Client: How does a binder grip a surface made largely of leucines, alanines and a tryptophan, with charged side chains scattered among them? My target is an ankyrin from Actinomycetes, and I have a 77-residue minibinder.

Target: MPLLHHAIDVEIDSHVQSGEPLHVDATALLLARGADPLRAAGLPAESALDMARRRGHWLAVELIEAQLAARGGATG

Starting binder: SKKSKLTLADLEEAAKKLKPRMQKAKKKFAKKHGGSVPAATGTPPKDPAIRKELVAMLLKPTKEAVKEADDILDQIQ

The two are predicted to dock like this:
Amino acid sequence: MPLLHHAIDVEIDSHVQSGEPLHVDATALLLARGADPLRAAGLPAESALDMARRRGHWLAVELIEAQLAARGGATG
Amino acid sequence: SKKSKLTLADLEEAAKKLKPRMQKAKKKFAKKHGGSVPAATGTPPKDPAIRKELVAMLLKPTKEAVKEADDILDQIQ
């Protein structure tokens, strides 16, 4: 499993088990290091963004969308 | 050698260091916004400005943690 998918899965699972409020520690780190949130993995294949949306991890979606906007926000 | 690809072990160690900074940011957010932080799943805040503010408050300590991790790797010399 790619690290970004793993991070999103672990963060969702940790929230469910502990009841802790929203956290995105590992997801944020991977995005800052240049992880590709659109890379599909698994069977059926889904991206980390797709997984975050499907699992309802709205904060991960927001972080990923901010990275994607930065990638596509350059003029040209 | 310069940067290496982030491994699962590197991720777990960095996340442990980042966790208390994220918790501090979440508590600060909670005080500003009525004493709670939205759940990671379920219904997000309807106001996009609130969502963006939370993202910004979490990204700042994340960038610091990535820089510290990179500095530690560079200090091995």

Consultant: It has to cover the greasy patches while accommodating the charges. Here two binder helices lie across target Leu29, Leu30, Leu59 and Leu63, and the loop between them meets target Trp58. Binder Arg51 and Asp70 form salt bridges with target Glu62 and Arg33, respectively. However believable, all these structures and binding effects are computed, not measured.

Client: What happens if the binder takes Gly42 to Pro and Leu59 to Ala?

Consultant: The pair is predicted to diminish binding. Originally, binder Leu59 rests against target Leu63, and Gly42 in the loop grazes target Gly56 and Trp58. Alanine offers less hydrophobic surface and proline restricts the backbone, but this design cannot be placed reliably, so either explanation is conjecture.

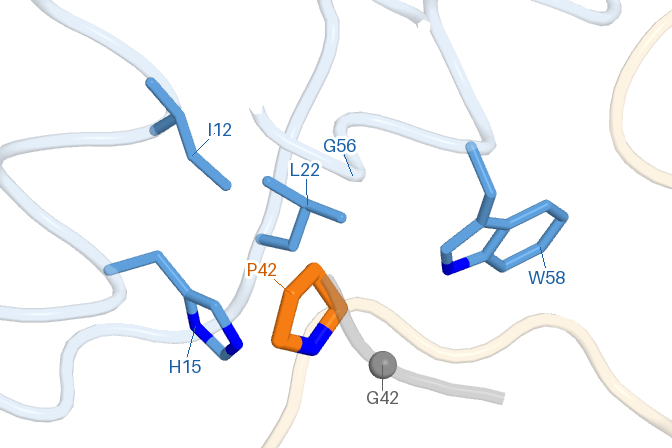
Gly42 to Pro, with the old residue gray, the new one orange, and target residues including His15, Gly56 and Trp58 blue. The close-ups each come from a single predicted structure, whose polar contacts are dashed; the text goes by what most predictions agree on, which may be fewer bonds.

Client: And Met22 to Phe, Lys26 to Ile and Gln77 to Asp?

Consultant: Predicted binding is about the same. In the first helix, Phe22 keeps methionine's contact with target Asp25 and trades target Val24 for Ala28. Ile26 cannot make lysine's hydrogen bonds to the backbone of target Pro21 and Leu22, though new contacts elsewhere may compensate. Binder position 77 has no lasting partner either way.

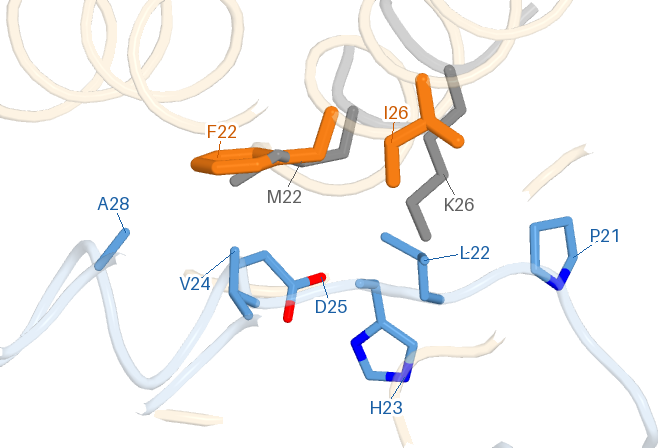
Met22 to Phe and Lys26 to Ile, beside target Pro21 through Asp25 and Ala28.

Client: What about Pro38 to Ser with Leu59 to Glu?

Consultant: The modelled interaction hardly changes. Binder position 38 leaves target Trp58 and only brushes Pro21, while Glu59 gives up the contact with target Leu63. The contacts do not explain why these losses are tolerated.

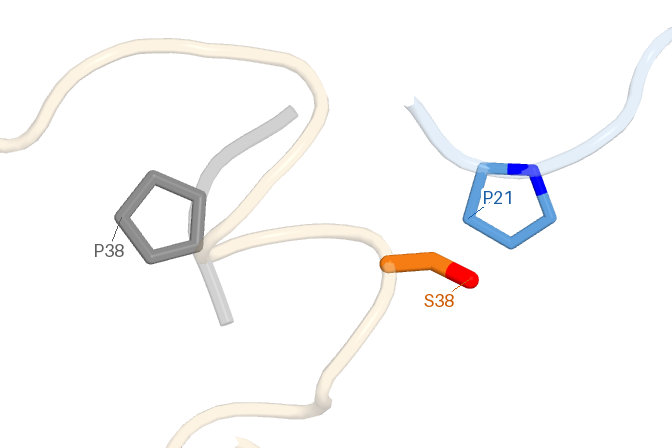
Pro38 to Ser near target Pro21, with the old binder overlaid on the new pose.

Client: Suppose Met22 to Gln accompanies Lys26 to Ile?

Consultant: Expected binding stays level, so the starting binder remains the best design so far. Gln22 still lies against target Val24 and Asp25, and its amide adds hydrogen bonds to their backbone. That may offset those lost from binder Lys26 and between the binder loop and target Trp58.

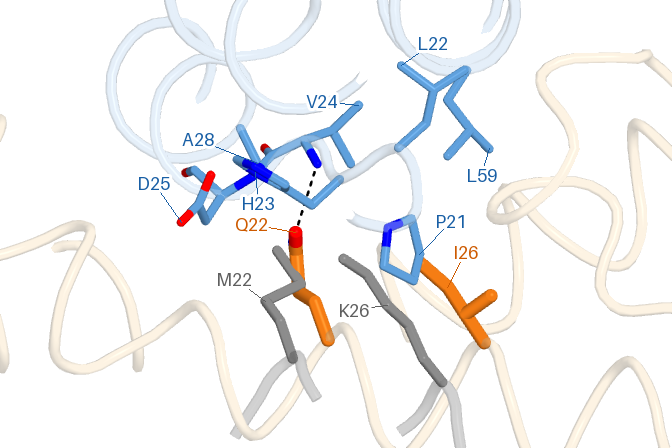
Met22 to Gln and Lys26 to Ile, with target residues including Leu22, Val24 and Asp25.

Client: How do Pro44 to His and Leu54 to Trp fare?

Consultant: The modelled interaction gets weaker. Both original residues touch target Trp58, and Leu54, in the second helix, also meets target Leu22 and Leu59. A bulky indole might crowd that junction, but the new arrangement is too uncertain to blame either substitution.

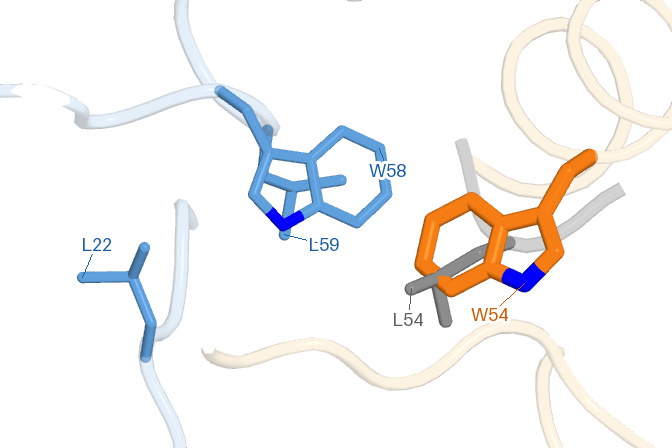
Leu54 to Trp beside target Leu22, Trp58 and Leu59.

Client: What comes of Lys19 to Arg with Lys26 to Ile?

Consultant: This design is predicted to boost binding and becomes the best design so far. Lys19, in the first helix, only skims target Glu20 and Asp25. Arg19 lies against target His23 and forms a salt bridge with Asp25, a pairing suited to its broad, positive guanidinium group. Ile26 again loses the backbone hydrogen bonds. Arginine looks the likelier contributor, although it is not tested alone, and both substitutions carry forward.

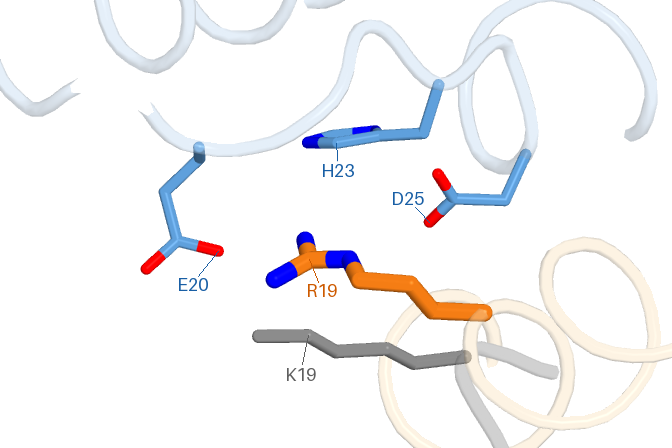
Lys19 to Arg beside target Glu20, His23 and Asp25.

Client: From there, what about Gly42 to Ser, Thr62 to Ser and Ala69 to Leu?

Consultant: The modelled interaction gets stronger, and all three are kept. Ser42 makes a backbone hydrogen bond to target His15, which glycine only grazed. In the second helix, the smaller Ser62 preserves contact with target Ala28, and the longer Leu69 just reaches target Arg33. Binder Leu6 also gains target Leu3. The credit cannot be divided among these changes.

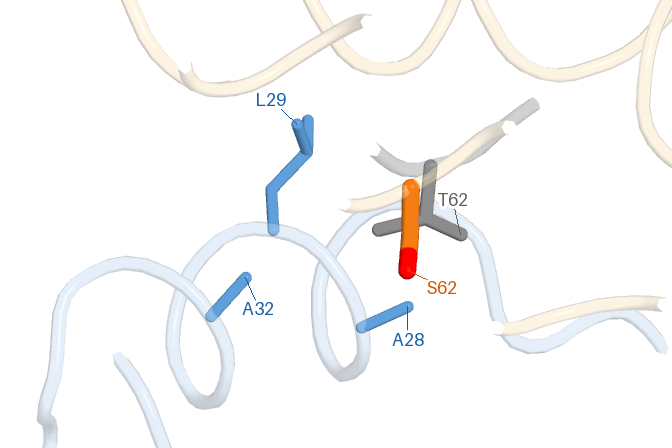
Thr62 to Ser beside target Ala28, Leu29 and Ala32.

Client: And Leu59 to Met with Lys63 to Arg?

Consultant: Together they are predicted to boost binding greatly, making this the best design so far. Where binder Leu59 met only target Leu63, Met59 spans target Ala28, Ala32 and Leu63. Small alanines leave room for a long, flexible hydrophobic chain, which plausibly lets methionine bridge two target helices. Arg63 makes a glancing contact with target Ala32 where lysine had no steady one, so it may contribute too.

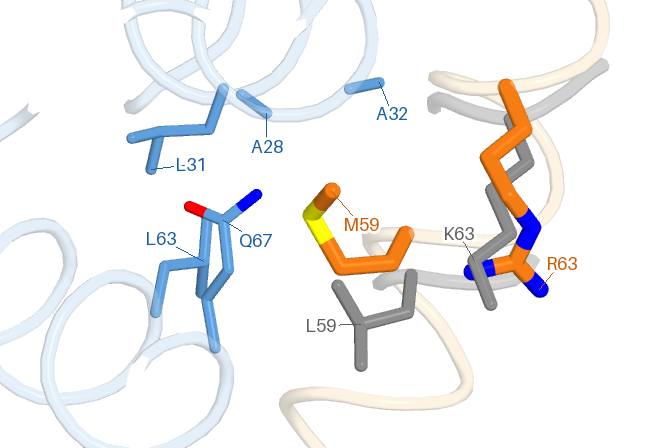
Leu59 to Met and Lys63 to Arg, with target Ala28, Leu31, Ala32, Leu63 and Gln67.

Client: What do Ile50 to Ala, Val55 to Ile and Ile76 to Leu do?

Consultant: They diminish predicted binding. Binder positions 50 and 76 make no lasting target contact before or after. Ile55 touches target Glu62, Leu63 and Ala66 just as valine does, but binder Met59, a helical turn away, loses target Ala28. The extra methyl group may disturb a close fit.

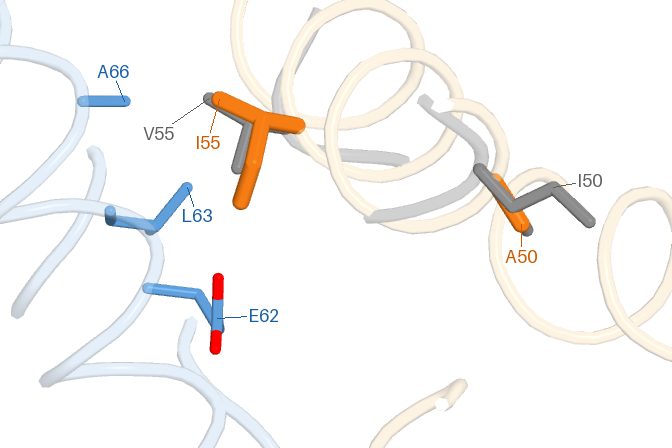
Val55 to Ile and Ile50 to Ala, with target Glu62, Leu63 and Ala66.

Client: How about Lys16 to Arg and Pro38 to Leu?

Consultant: Computed binding is essentially unchanged, and neither is kept. Binder position 16 stays out of the interface. Leu38 finds target Pro21, where proline now has no steady partner, but that added hydrophobic contact brings no evident benefit.

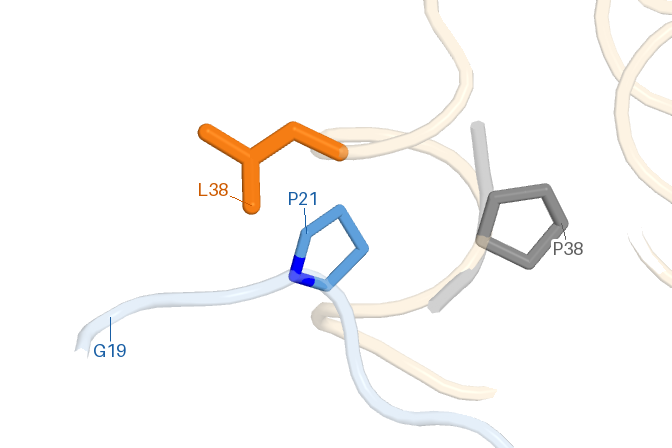
Pro38 to Leu near target Gly19 and Pro21, with the old binder overlaid on the new pose.

Client: And Pro38 to Leu with Val55 to Ile?

Consultant: Here the modelled interaction gets weaker. Leu38 again reaches target Pro21, but Ile55 loses target Ala66, and binder Met59 loses target Ala28 and Ala32. Since Leu38 is tolerated in the previous design, suspicion falls on isoleucine.

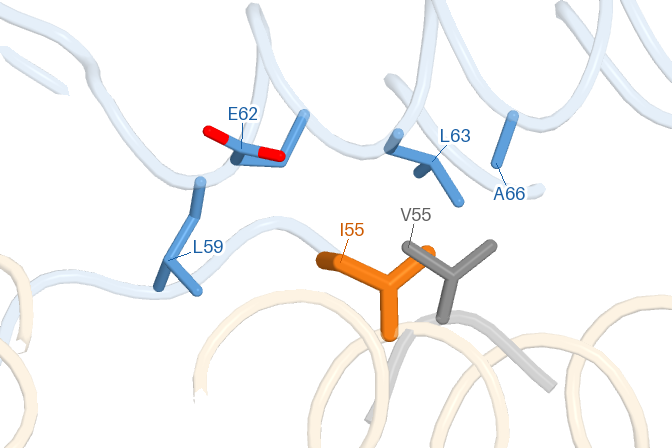
Val55 to Ile beside target Leu59, Glu62, Leu63 and Ala66.

Client: What follows from Arg19 to Glu and Ala65 to Phe?

Consultant: Binding is predicted to diminish sharply. Arginine's hydrogen bond to target His23 and salt bridge to Asp25 disappear, and Glu19 puts a negative charge beside that aspartate. Repulsion is a reasonable inference. However, Phe65 also presses against target Leu29, which alanine only skimmed, and binder Leu18 loses its contact there.

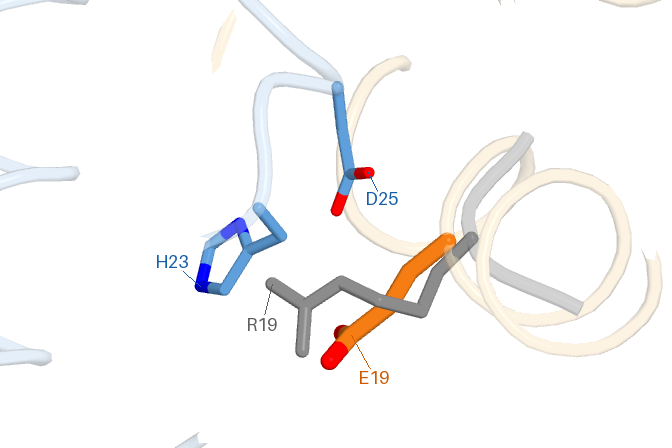
Arg19 to Glu beside target His23 and Asp25.

Client: What if Ala65 to Phe comes with Leu8 to Lys?

Consultant: The modelled interaction gets much weaker. Leu8, early in the first helix, covers target Leu3 and His6. Lys8 keeps only the histidine, and binder Leu6 also loses target Leu3. A charged side chain probably suits that patch poorly, but Phe65, again against target Leu29, could share the blame in both designs.

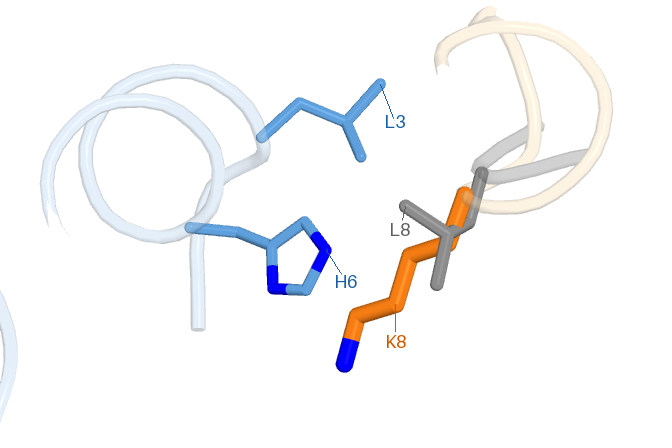
Leu8 to Lys beside target Leu3 and His6.

Client: And Ser4 to Lys with Val55 to Ile?

Consultant: That pair is predicted to diminish binding. Binder position 4 keeps its hydrogen bond to target Arg33, which uses the binder backbone and so can survive a side-chain swap. Ile55 again loses target Ala66, and binder Arg51 fits less closely against target Glu62, adding to the case for valine.

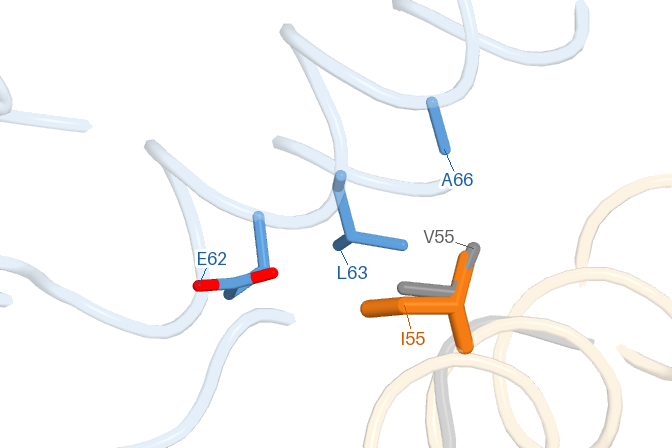
Val55 to Ile beside target Glu62, Leu63 and Ala66.

Client: How do Lys3 to His and Ala15 to Arg turn out?

Consultant: Far weaker binding is predicted. Arg15 keeps alanine's contact with target Ala26 and adds a salt bridge to target Asp25, but His3 loses lysine's packing against target Arg33 and the hydrogen bond to its backbone. Binder Leu11 also shifts from target Leu3 to Leu29. With binder Arg19 already serving that aspartate, a second arginine may add more crowding than attraction, though the substitutions cannot be separated.

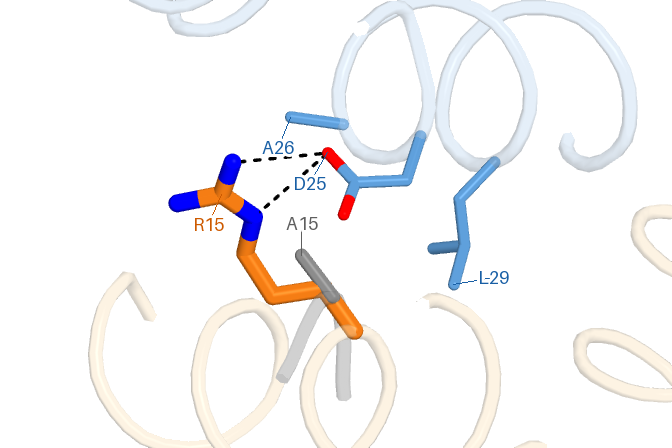
Ala15 to Arg beside target Asp25, Ala26 and Leu29.

Client: What about Leu8 to Lys, Pro20 to Ala and Val55 to Ile?

Consultant: They are predicted to diminish binding greatly. Lys8 holds neither target Leu3 nor His6, Ile55 retains only target Glu62, and binder Lys3 and Ser4 release target Arg33. Binder position 20 makes no steady contact either way. Both helices seem to lose their seating.

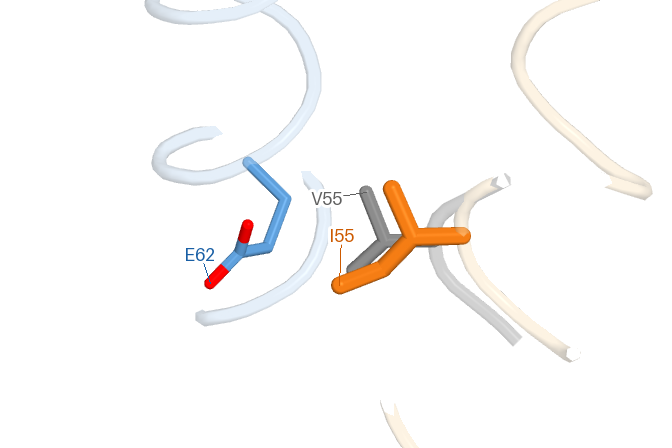
Val55 to Ile near target Glu62, with the old binder overlaid on the new pose.

Client: And Leu54 to Pro with Leu58 to Phe?

Consultant: The modelled interaction becomes much weaker. Pro54 keeps target Trp58 and adds target Leu59, and Phe58 settles against target Val24, which leucine only brushed. Yet the distant binder Lys3 and Leu6 lose target Arg33. Proline lacks the backbone hydrogen a helix needs and may distort the binder, or the larger phenylalanine may tilt it.

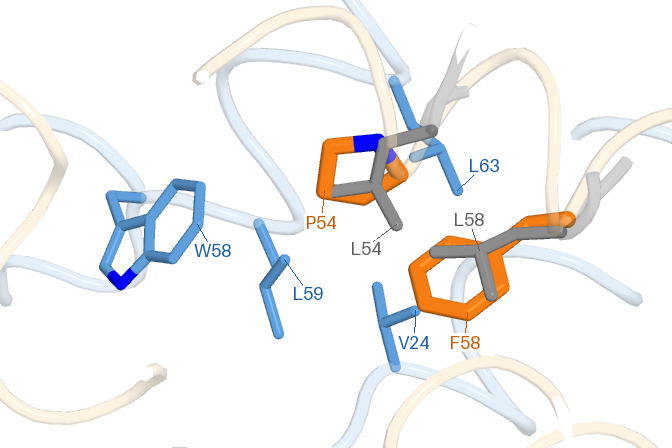
Leu58 to Phe and Leu54 to Pro, with target Val24, Trp58, Leu59 and Leu63.

Client: Which design is best overall?

Consultant: The one combining Lys19 to Arg, Lys26 to Ile, Gly42 to Ser, Leu59 to Met, Thr62 to Ser, Lys63 to Arg and Ala69 to Leu. Its interface is modelled with confidence, and its predicted binding is far stronger than at the start.

Final binder: SKKSKLTLADLEEAAKKLRPRMQKAIKKFAKKHGGSVPAATSTPPKDPAIRKELVAMLMKPSREAVKELDDILDQIQ

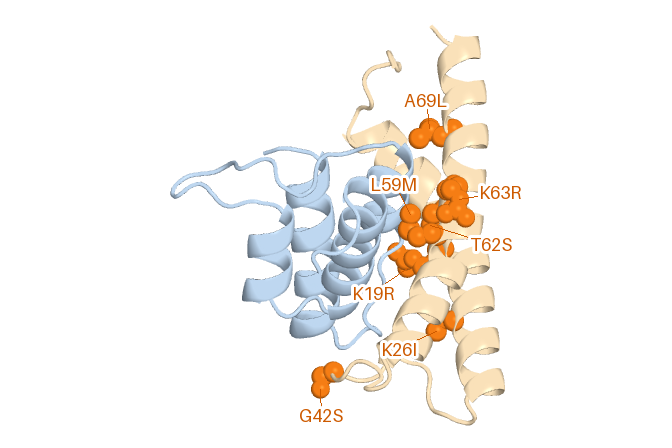
The whole final complex, with the target pale blue, the binder pale orange and the substituted side chains as orange spheres.

Client: So what does this target want from a binder?

Consultant: The predictions favor closely fitted hydrophobic side chains: binder Leu8 against target Leu3 and His6, Val55 against target Leu63 and Ala66, and a flexible Met59 across target Ala28, Ala32 and Leu63. Binder Pro44, Pro45 and Leu54 surround target Trp58. Around these patches, they favor complementary charges, with binder Arg19, Arg51 and Asp70 pairing with target Asp25, Glu62 and Arg33, respectively, and binder Lys3 holding that arginine's backbone.

They most consistently disfavor isoleucine at binder position 55. Lysine at 8, an acid at 19, proline at 54 and bulky residues at 15, 54 or 65 also look best avoided, although each appears only alongside other substitutions.